An antibody Fv against the septation regulator SpoVG

The target was SpoVG, a septation regulator from Eubacteriales. The site was a stretch of its strands and neighbouring loops, with a helix at the edge. Everything said here about structure and binding came from computation rather than measurement.

The target sequence was: MTITDIKIRKLIDEGKVRAVVSVTFDDSLVCHDIRVIAGEQREFIATPSRRTSDGTFIDIVHPINSAFRTFLEESVLKAYHEELDRRSQQQAPGE

The starting antibody was: VH: QVQLVQSGAEVRKPGASVKVSCKASGDTFLYDATSWVRQAPGQGLEWMGSISLYRAIIAYAQKFQGRVTITADESTSTAYMELSSLRSEDTAIYYCARQELNKPGLDSWGKGTLVTVSS VL: DIQMTQSPSTLSASIGDRVTITCRASEGINKGLAWYQQKPGKAPKLLIYKASTLQSGAPSRFSGSGSGTDFTLTISSLQPDDFATYYCQQHKSDPKTFGGGTKLEIK

Predicted complex (target, then binder):
Amino acid sequence: MTITDIKIRKLIDEGKVRAVVSVTFDDSLVCHDIRVIAGEQREFIATPSRRTSDGTFIDIVHPINSAFRTFLEESVLKAYHEELDRRSQQQAPGE
Amino acid sequence: QVQLVQSGAEVRKPGASVKVSCKASGDTFLYDATSWVRQAPGQGLEWMGSISLYRAIIAYAQKFQGRVTITADESTSTAYMELSSLRSEDTAIYYCARQELNKPGLDSWGKGTLVTVSS
Amino acid sequence: DIQMTQSPSTLSASIGDRVTITCRASEGINKGLAWYQQKPGKAPKLLIYKASTLQSGAPSRFSGSGSGTDFTLTISSLQPDDFATYYCQQHKSDPKTFGGGTKLEIK
């Protein structure tokens, strides 16, 4: 399974959620609502979740092994930081 | 199987604070939620609060609001519970317990930390 | 807060008996209920979650049922290892309150 596109849908400046992201796999399946989270020691991702009728949150699309979770996370964080860099270059220092 | 190792027994005077630690084994701490549950001598279980770093949620029981602070440190896989303005009725065993990501229920428990509050 | 009422508070039974413990929520919790077993001097142990799902490693003689506000824990044939205190806990919403407990004693 390969990642064929990553789109940063929204950048968020405050709070722990820093971005909302869509990831396309094999040019065939898109997963929306992947979130970049600012943890105290590092950034990580949260996959889409819903609250169930018994009151818990569950992830509705998620990696099922640690290797793929790491690959997905690293790919999304790379795209997130590239978008931050591109945004700061568009806000180039002015006079 | 996640194992939870809690800090040792504490004795405090009324009005003081206590901070109990809970170290989790394995590599799932970021994703797991940690709950704090206490049990006074001869009494039932009392939910105090919980923390999930992954979901960015901290919750407290209203009874402890303003006196309890729950934190977590991913780098050491350790959760903390601090209870301030201690009273004699806070004498209890304090448990940490883990909830696996995406699964309800507290499926791993520490052995408990006895906190005794006496004048 | 959702209040959880367990009954009975104490139950005496013999090895081999079918035992039923009840738990009532003050408002609807769908199937958001867990059951725990606790022996003296030990931490609680998860038996059942989502009202009826048996925890991995829990004996198959334990079963749970119910939805909404009324829930039961059933032990189909009581074993010596089953004499303990049992707690329900709602996991629908914070604070995730416990019931008062049911002490199961040997008759």
């Amino acid at each position: 399974m390969t990642i064929t596109d990553i789109k940063i849908r929204k950048l968020i400046d405050e709070g722990k959620v820093r971005a909302v992201v869509s990831v396309t796999f094999d040019d065939s399946l898109v997963c929306h609502d992947i979130r970049v989270i600012a943890g105290e020691q590092r950034e990580f991702i949260a996959t889409p979740s819903r609250r169930t009728s018994d009151g818990t949150f569950i992830d509705i699309v998620h990696p099922i092994n640690s290797a793929f979770r790491t690959f997905l996370e690293e790919s999304v964080l790379k795209a997130y930081h590239e978008e931050l860099d591109r945004r700061s270059q568009q806000q180039a220092p002015g006079e | 199987q996640v194992q939870l190792v809690q800090s040792g027994a504490e004795v405090r005077k009324p009005g003081a604070s206590v901070k109990v630690s809970c170290k989790a084994s394995g590599d799932t701490f970021l994703y797991d939620a940690t709950s704090w549950v206490r049990q006074a001598p001869g009494q039932g279980l009392e939910w105090m609060g919980s923390i999930s770093l992954y979901r960015a949620i901290i919750a407290y029981a209203q009874k402890f609001q303003g006196r309890v602070t729950i934190t977590a440190d991913e780098s050491t896989s350790t959760a903390y519970m601090e209870l301030s303005s201690l009273r004699s009725e806070d004498t209890a065993i304090y448990y940490c317990a883990r909830q696996e990501l995406n699964k309800p229920g507290l499926d791993s428990w520490g052995k408990g930390t006895l906190v005794t509050v006496s004048s | 807060d959702i209040q959880m009422t367990q009954s009975p508070s104490t139950l005496s039974a013999s090895i081999g008996d079918r035992v039923t413990i009840t738990c009532r929520a003050s408002e609807g919790i769908n199937k958001g209920l867990a059951w725990y077993q606790q022996k003296p001097g030990k931490a609680p142990k998860l038996l059942i979650y989502k009202a009826s799902t048996l925890q991995s490693g829990a004996p198959s003689r334990f079963s749970g049922s119910g939805s909404g506000t009324d829930f039961t824990l059933t032990i189909s044939s009581l074993q010596p290892d089953d004499f303990a205190t049992y707690y329900c806990q709602q996991h629908k919403s914070d604070p995730k309150t416990f019931g008062g407990g049911t002490k199961l004693e040997i008759k």

Numbering runs sequentially along each chain, without an antibody numbering scheme. Residues marked heavy or light belong to the binder, and all others to the target.

At the start, the heavy CDR loops rested on F44, F57, D59 and their neighbours, the heavy framework reached Q41 and R42, and the light chain met the loop carrying S53 and D54. In each round, a script made a mutation in the baseline, the best design up to that point.

The first round tried heavy L30F, in CDR-H1, and the variant was expected to bind more tightly than the starting design. Leucine had packed against F44, whereas phenylalanine lay against both F44 and R42. A broad aromatic ring can suit both another ring and the flat end of an arginine, which may explain the gain. Nearby, the backbone of heavy A72 picked up a hydrogen bond to Q41. The mutation entered the baseline.

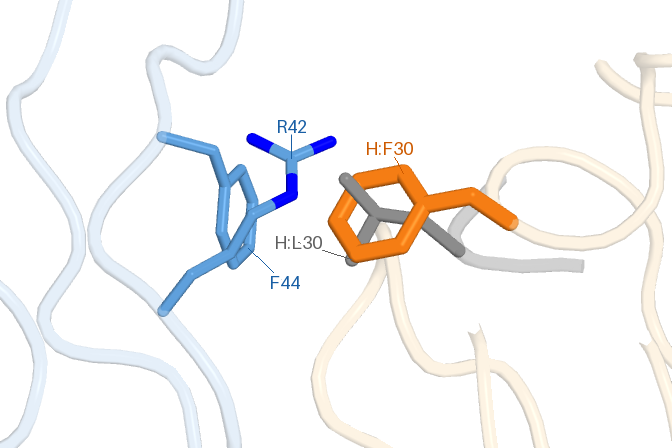
Heavy L30F is shown beside R42 and F44, with the old side chain gray, the new one orange and target residues blue. In every panel, a dashed line is a polar contact in that particular model; the text goes by what most predictions agree on, which may be fewer bonds.

Heavy F30M came next, and it made the binder far less sticky in the prediction. The variant could not be placed on the target with confidence, so there were no new contacts to interpret. Possibly a flexible methionine was a poor substitute for the rigid ring against R42 and F44. Phenylalanine stayed.

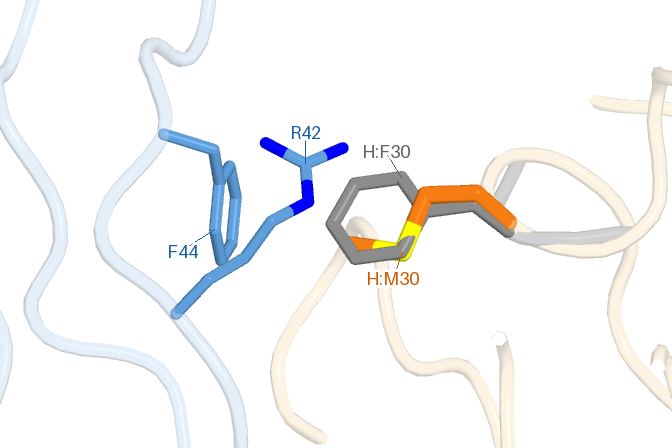
Heavy F30M is overlaid on the earlier design's pose, with R42 and F44.

Heavy N102R, in CDR-H3, pushed predicted binding sharply downward. Asparagine had packed on I58 and hydrogen-bonded to the backbone of D59. Arginine gave up both, although it formed a salt bridge with D59 and a hydrogen bond to H62. Pairing opposite charges looks attractive, but the close fit of a short side chain against the strand apparently mattered more. The baseline was unchanged.

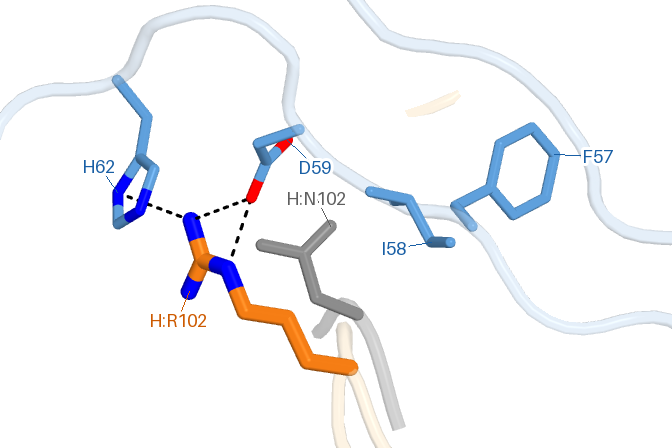
Heavy N102R is shown with F57, I58, D59 and H62.

With light I29S, in CDR-L1, the binder was predicted to track the baseline closely. Isoleucine and serine each only grazed S53, so there was presumably little at the interface to gain or lose. The mutation was not kept.

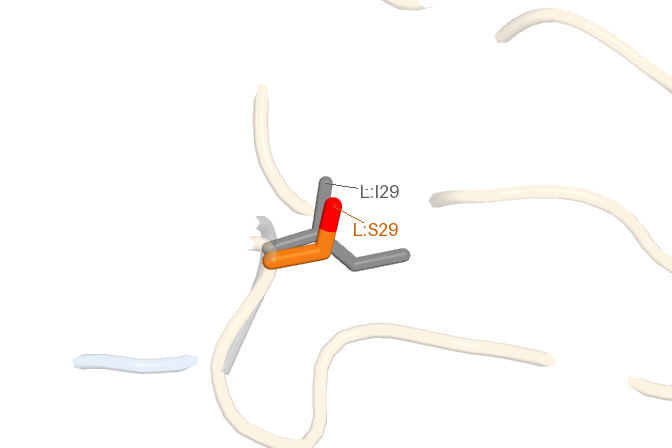
Light I29S is shown with no target residue near enough to draw.

Light G32Y, in the same loop, was evaluated next and badly hurt computed binding. Tyrosine, like glycine, hardly reached D54, but contacts changed elsewhere. Light N30 lost its hydrogen bond to the S53 backbone, heavy P104 left T56, and heavy A56 left K16, while CDR-H1 found new hydrogen bonds to S66 and E73. This suggested that a bulky ring in place of glycine had shifted the whole binder. Glycine was retained.

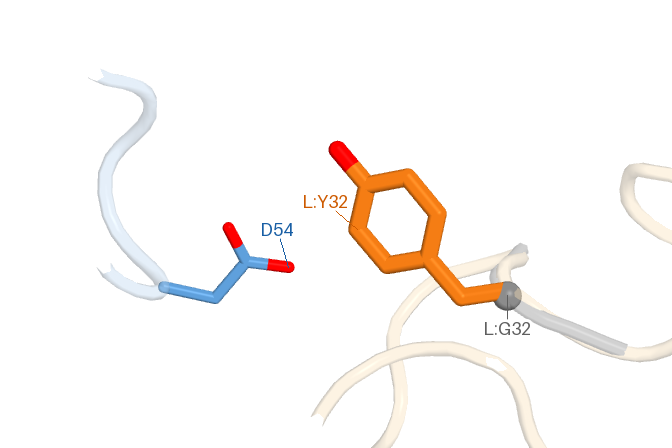
Light G32Y is shown with D54, the old binder overlaid on the new pose.

For heavy L101N, in CDR-H3, the predicted verdict against the baseline was better binding. Leucine had merely brushed R69. Asparagine hydrogen-bonded to D59, and heavy N102 added a bond to that residue too, while heavy Y54 let go of it. Heavy I57 also packed against F57. An amide is a natural donor to a carboxylate, so an underused hydrophobic side chain seemed to have become a useful polar one. The baseline now carried heavy L30F and L101N.

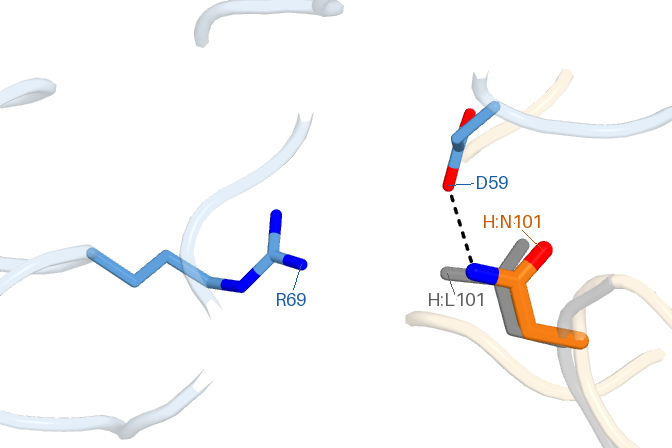
Heavy L101N is shown with D59 and R69.

One would have expected the next variant, heavy L53Y in CDR-H2, to bind more weakly than that baseline. Leucine had sat just at the fringe of Q41 and F44. Tyrosine packed on G39 and F44 and hydrogen-bonded to the E40 backbone, but heavy F30 lost R42, heavy Y54 lost F44, and the heavy A56 backbone lost its bond to K16. The new ring probably made its contacts at its neighbours' expense, and it was set aside.

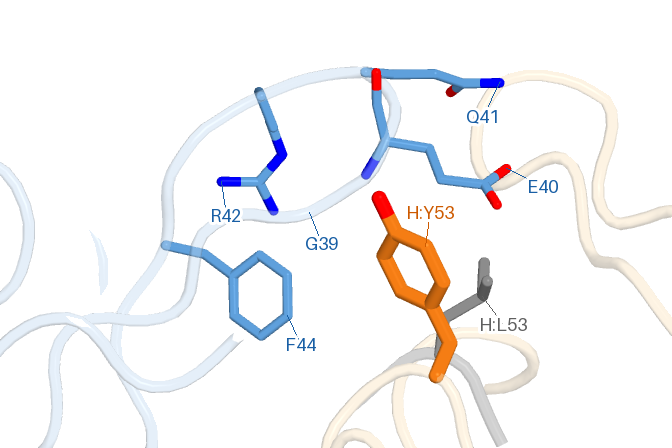
Heavy L53Y is shown with G39, E40, Q41, R42 and F44.

Heavy A56V, also in CDR-H2, made the modelled binder stickier. Alanine had packed on K16 and made a backbone hydrogen bond to it, while valine kept only the packing. The contacts alone did not explain the gain, though a larger hydrophobic group might cover the lysine's hydrocarbon stem better. Valine joined the baseline.

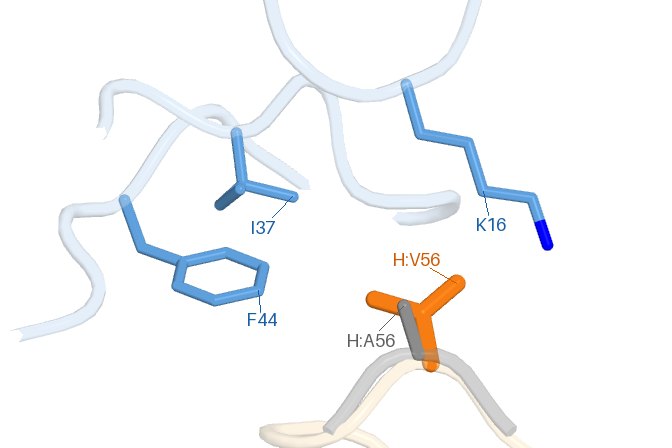
Heavy A56V is shown with K16, I37 and F44.

Light I29L moved predicted binding essentially nowhere. Leucine skimmed S53 and D54, hardly more engaged than isoleucine, and light N30 switched its hydrogen bond from the backbone of S53 to the side chain. As with serine, the position seemed too peripheral to matter, and isoleucine remained.

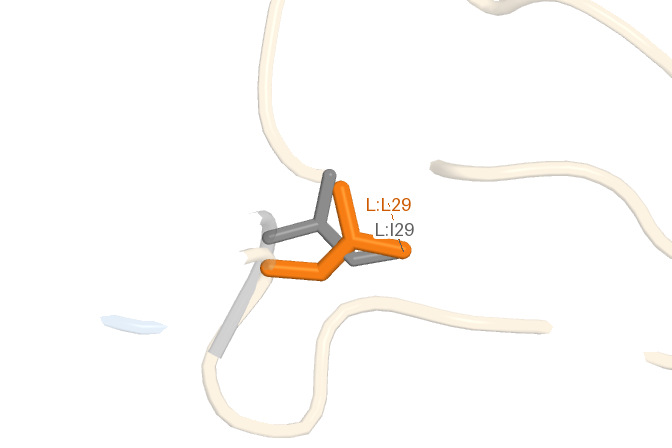
Light I29L is shown with no target residue within drawing range.

With heavy L53Y introduced again, now alongside heavy V56, the binder was predicted to fall far short of the baseline. Where leucine had made only glancing contact, tyrosine packed on F44 and hydrogen-bonded to the E40 backbone and to both backbone and side chain of Q41. Yet heavy F30 again came away from R42. That loss was common to both attempts, which pointed to crowding around the phenylalanine. Leucine stayed.

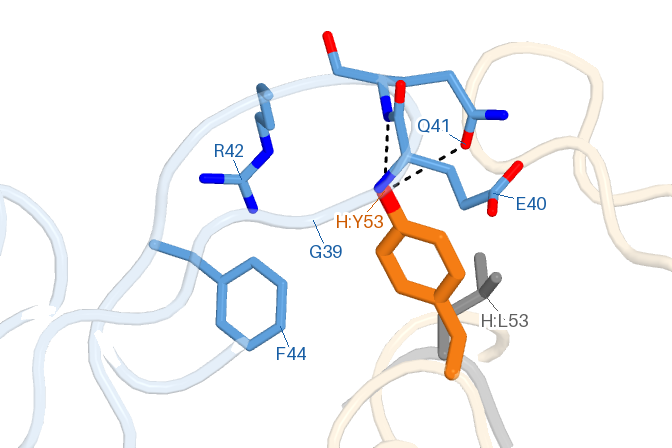
Heavy L53Y is shown in the heavy V56 background, with G39, E40, Q41, R42 and F44.

The following round evaluated heavy N102H, which hurt predicted binding. Histidine still packed on D59, but it lacked asparagine's contact with I58 and its hydrogen bonds to the D59 backbone and side chain. Light K92 also slipped off S53. Like arginine, histidine seemed unable to reproduce the small amide's fit, so asparagine was kept.

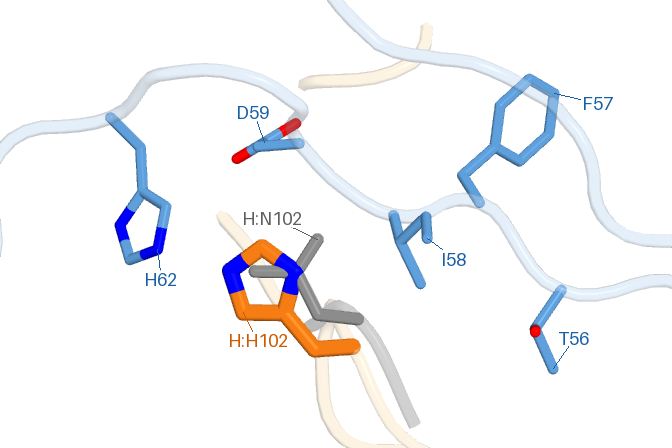
Heavy N102H is shown with T56, F57, I58, D59 and H62.

For heavy Y54L, in CDR-H2, the computed comparison came out far worse than the baseline. Tyrosine had packed on F44 and A46 and hydrogen-bonded to the T47 backbone, whereas leucine scarcely reached F44. Being hydrophobic was apparently not enough without the ring's reach and its hydroxyl, though this round could not separate the two. Tyrosine stayed.

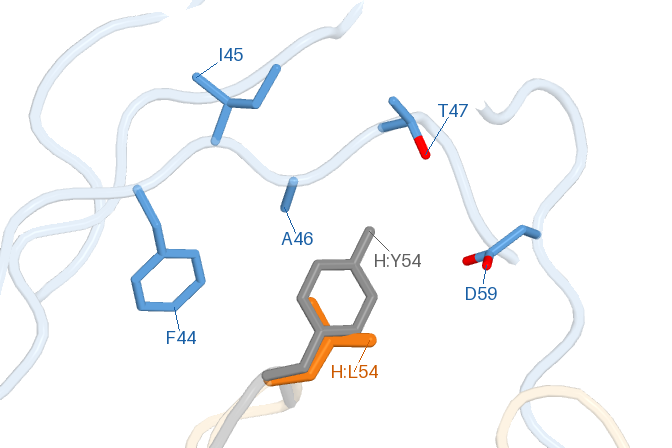
Heavy Y54L is shown with F44, I45, A46, T47 and D59.

Light S93G, in CDR-L3, would have been expected to bind about as tightly as the baseline. Both residues were only marginally in touch with R51, so the serine side chain probably contributed little. The mutation was not adopted.

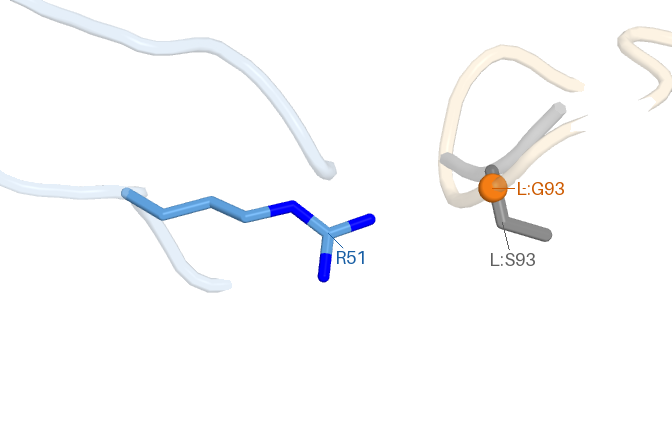
Light S93G is shown with R51.

Heavy F30V left the modelled binder less sticky. Valine kept F44 but no longer reached R42, and the backbones of heavy A72 and E74 lost their hydrogen bonds to Q41. Heavy Y54 traded its packing on F44 for new contacts with T47 and D59. Like leucine, valine seemed unable to span this patch, and phenylalanine remained.

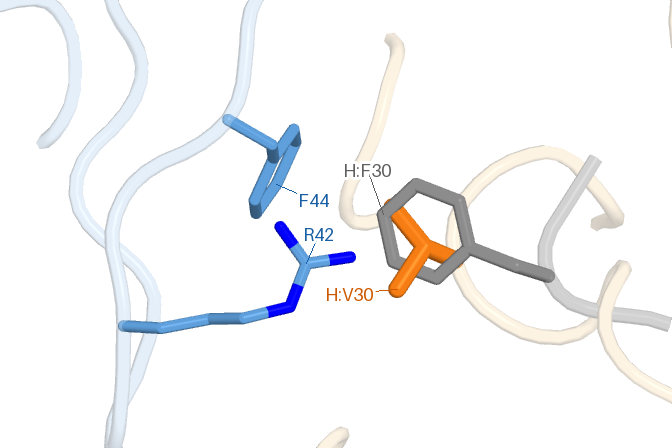
Heavy F30V is shown with R42 and F44.

Light N30A, in CDR-L1, pushed predicted binding neither up nor down to any real extent. Alanine kept the packing on S53 but lost the hydrogen bond to its backbone. That bond was apparently dispensable, perhaps because water could replace it. The baseline stood.

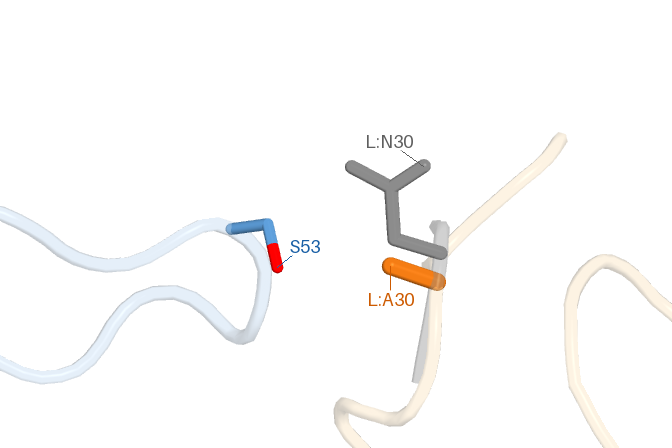
Light N30A is shown with S53.

The best design overall carried heavy L30F, A56V and L101N, with the light chain unchanged. Its modelled interface was confident, and it was predicted to bind far better than the start.

Its sequence was: VH: QVQLVQSGAEVRKPGASVKVSCKASGDTFFYDATSWVRQAPGQGLEWMGSISLYRVIIAYAQKFQGRVTITADESTSTAYMELSSLRSEDTAIYYCARQENNKPGLDSWGKGTLVTVSS VL: DIQMTQSPSTLSASIGDRVTITCRASEGINKGLAWYQQKPGKAPKLLIYKASTLQSGAPSRFSGSGSGTDFTLTISSLQPDDFATYYCQQHKSDPKTFGGGTKLEIK

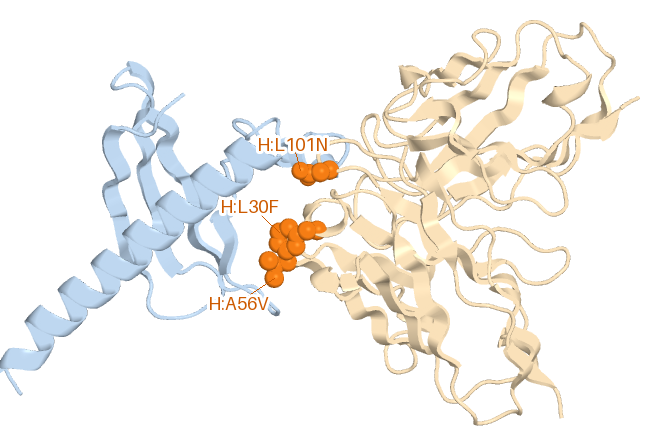
The whole final complex is shown with the target pale blue, the binder pale orange and the side chains that differ from the start as orange spheres.

So what did this target want? The predictions favored aromatic rings around F44: phenylalanine at heavy 30, also covering R42, and tyrosine at heavy 54, reaching A46 and the T47 backbone. At D59 they favored small amides, with asparagine at both heavy 101 and 102, and against K16 they preferred valine to alanine at heavy 56. Heavy R55 kept its salt bridge to D59, and light K50, H91 and K92 lay against D54, but these positions were never varied. Light 29, 30 and 93 tolerated the changes tried. The predictions argued against replacing either ring with an aliphatic side chain, and against larger residues at heavy 53, heavy 102 or light 32, even when they brought new hydrogen bonds or a salt bridge.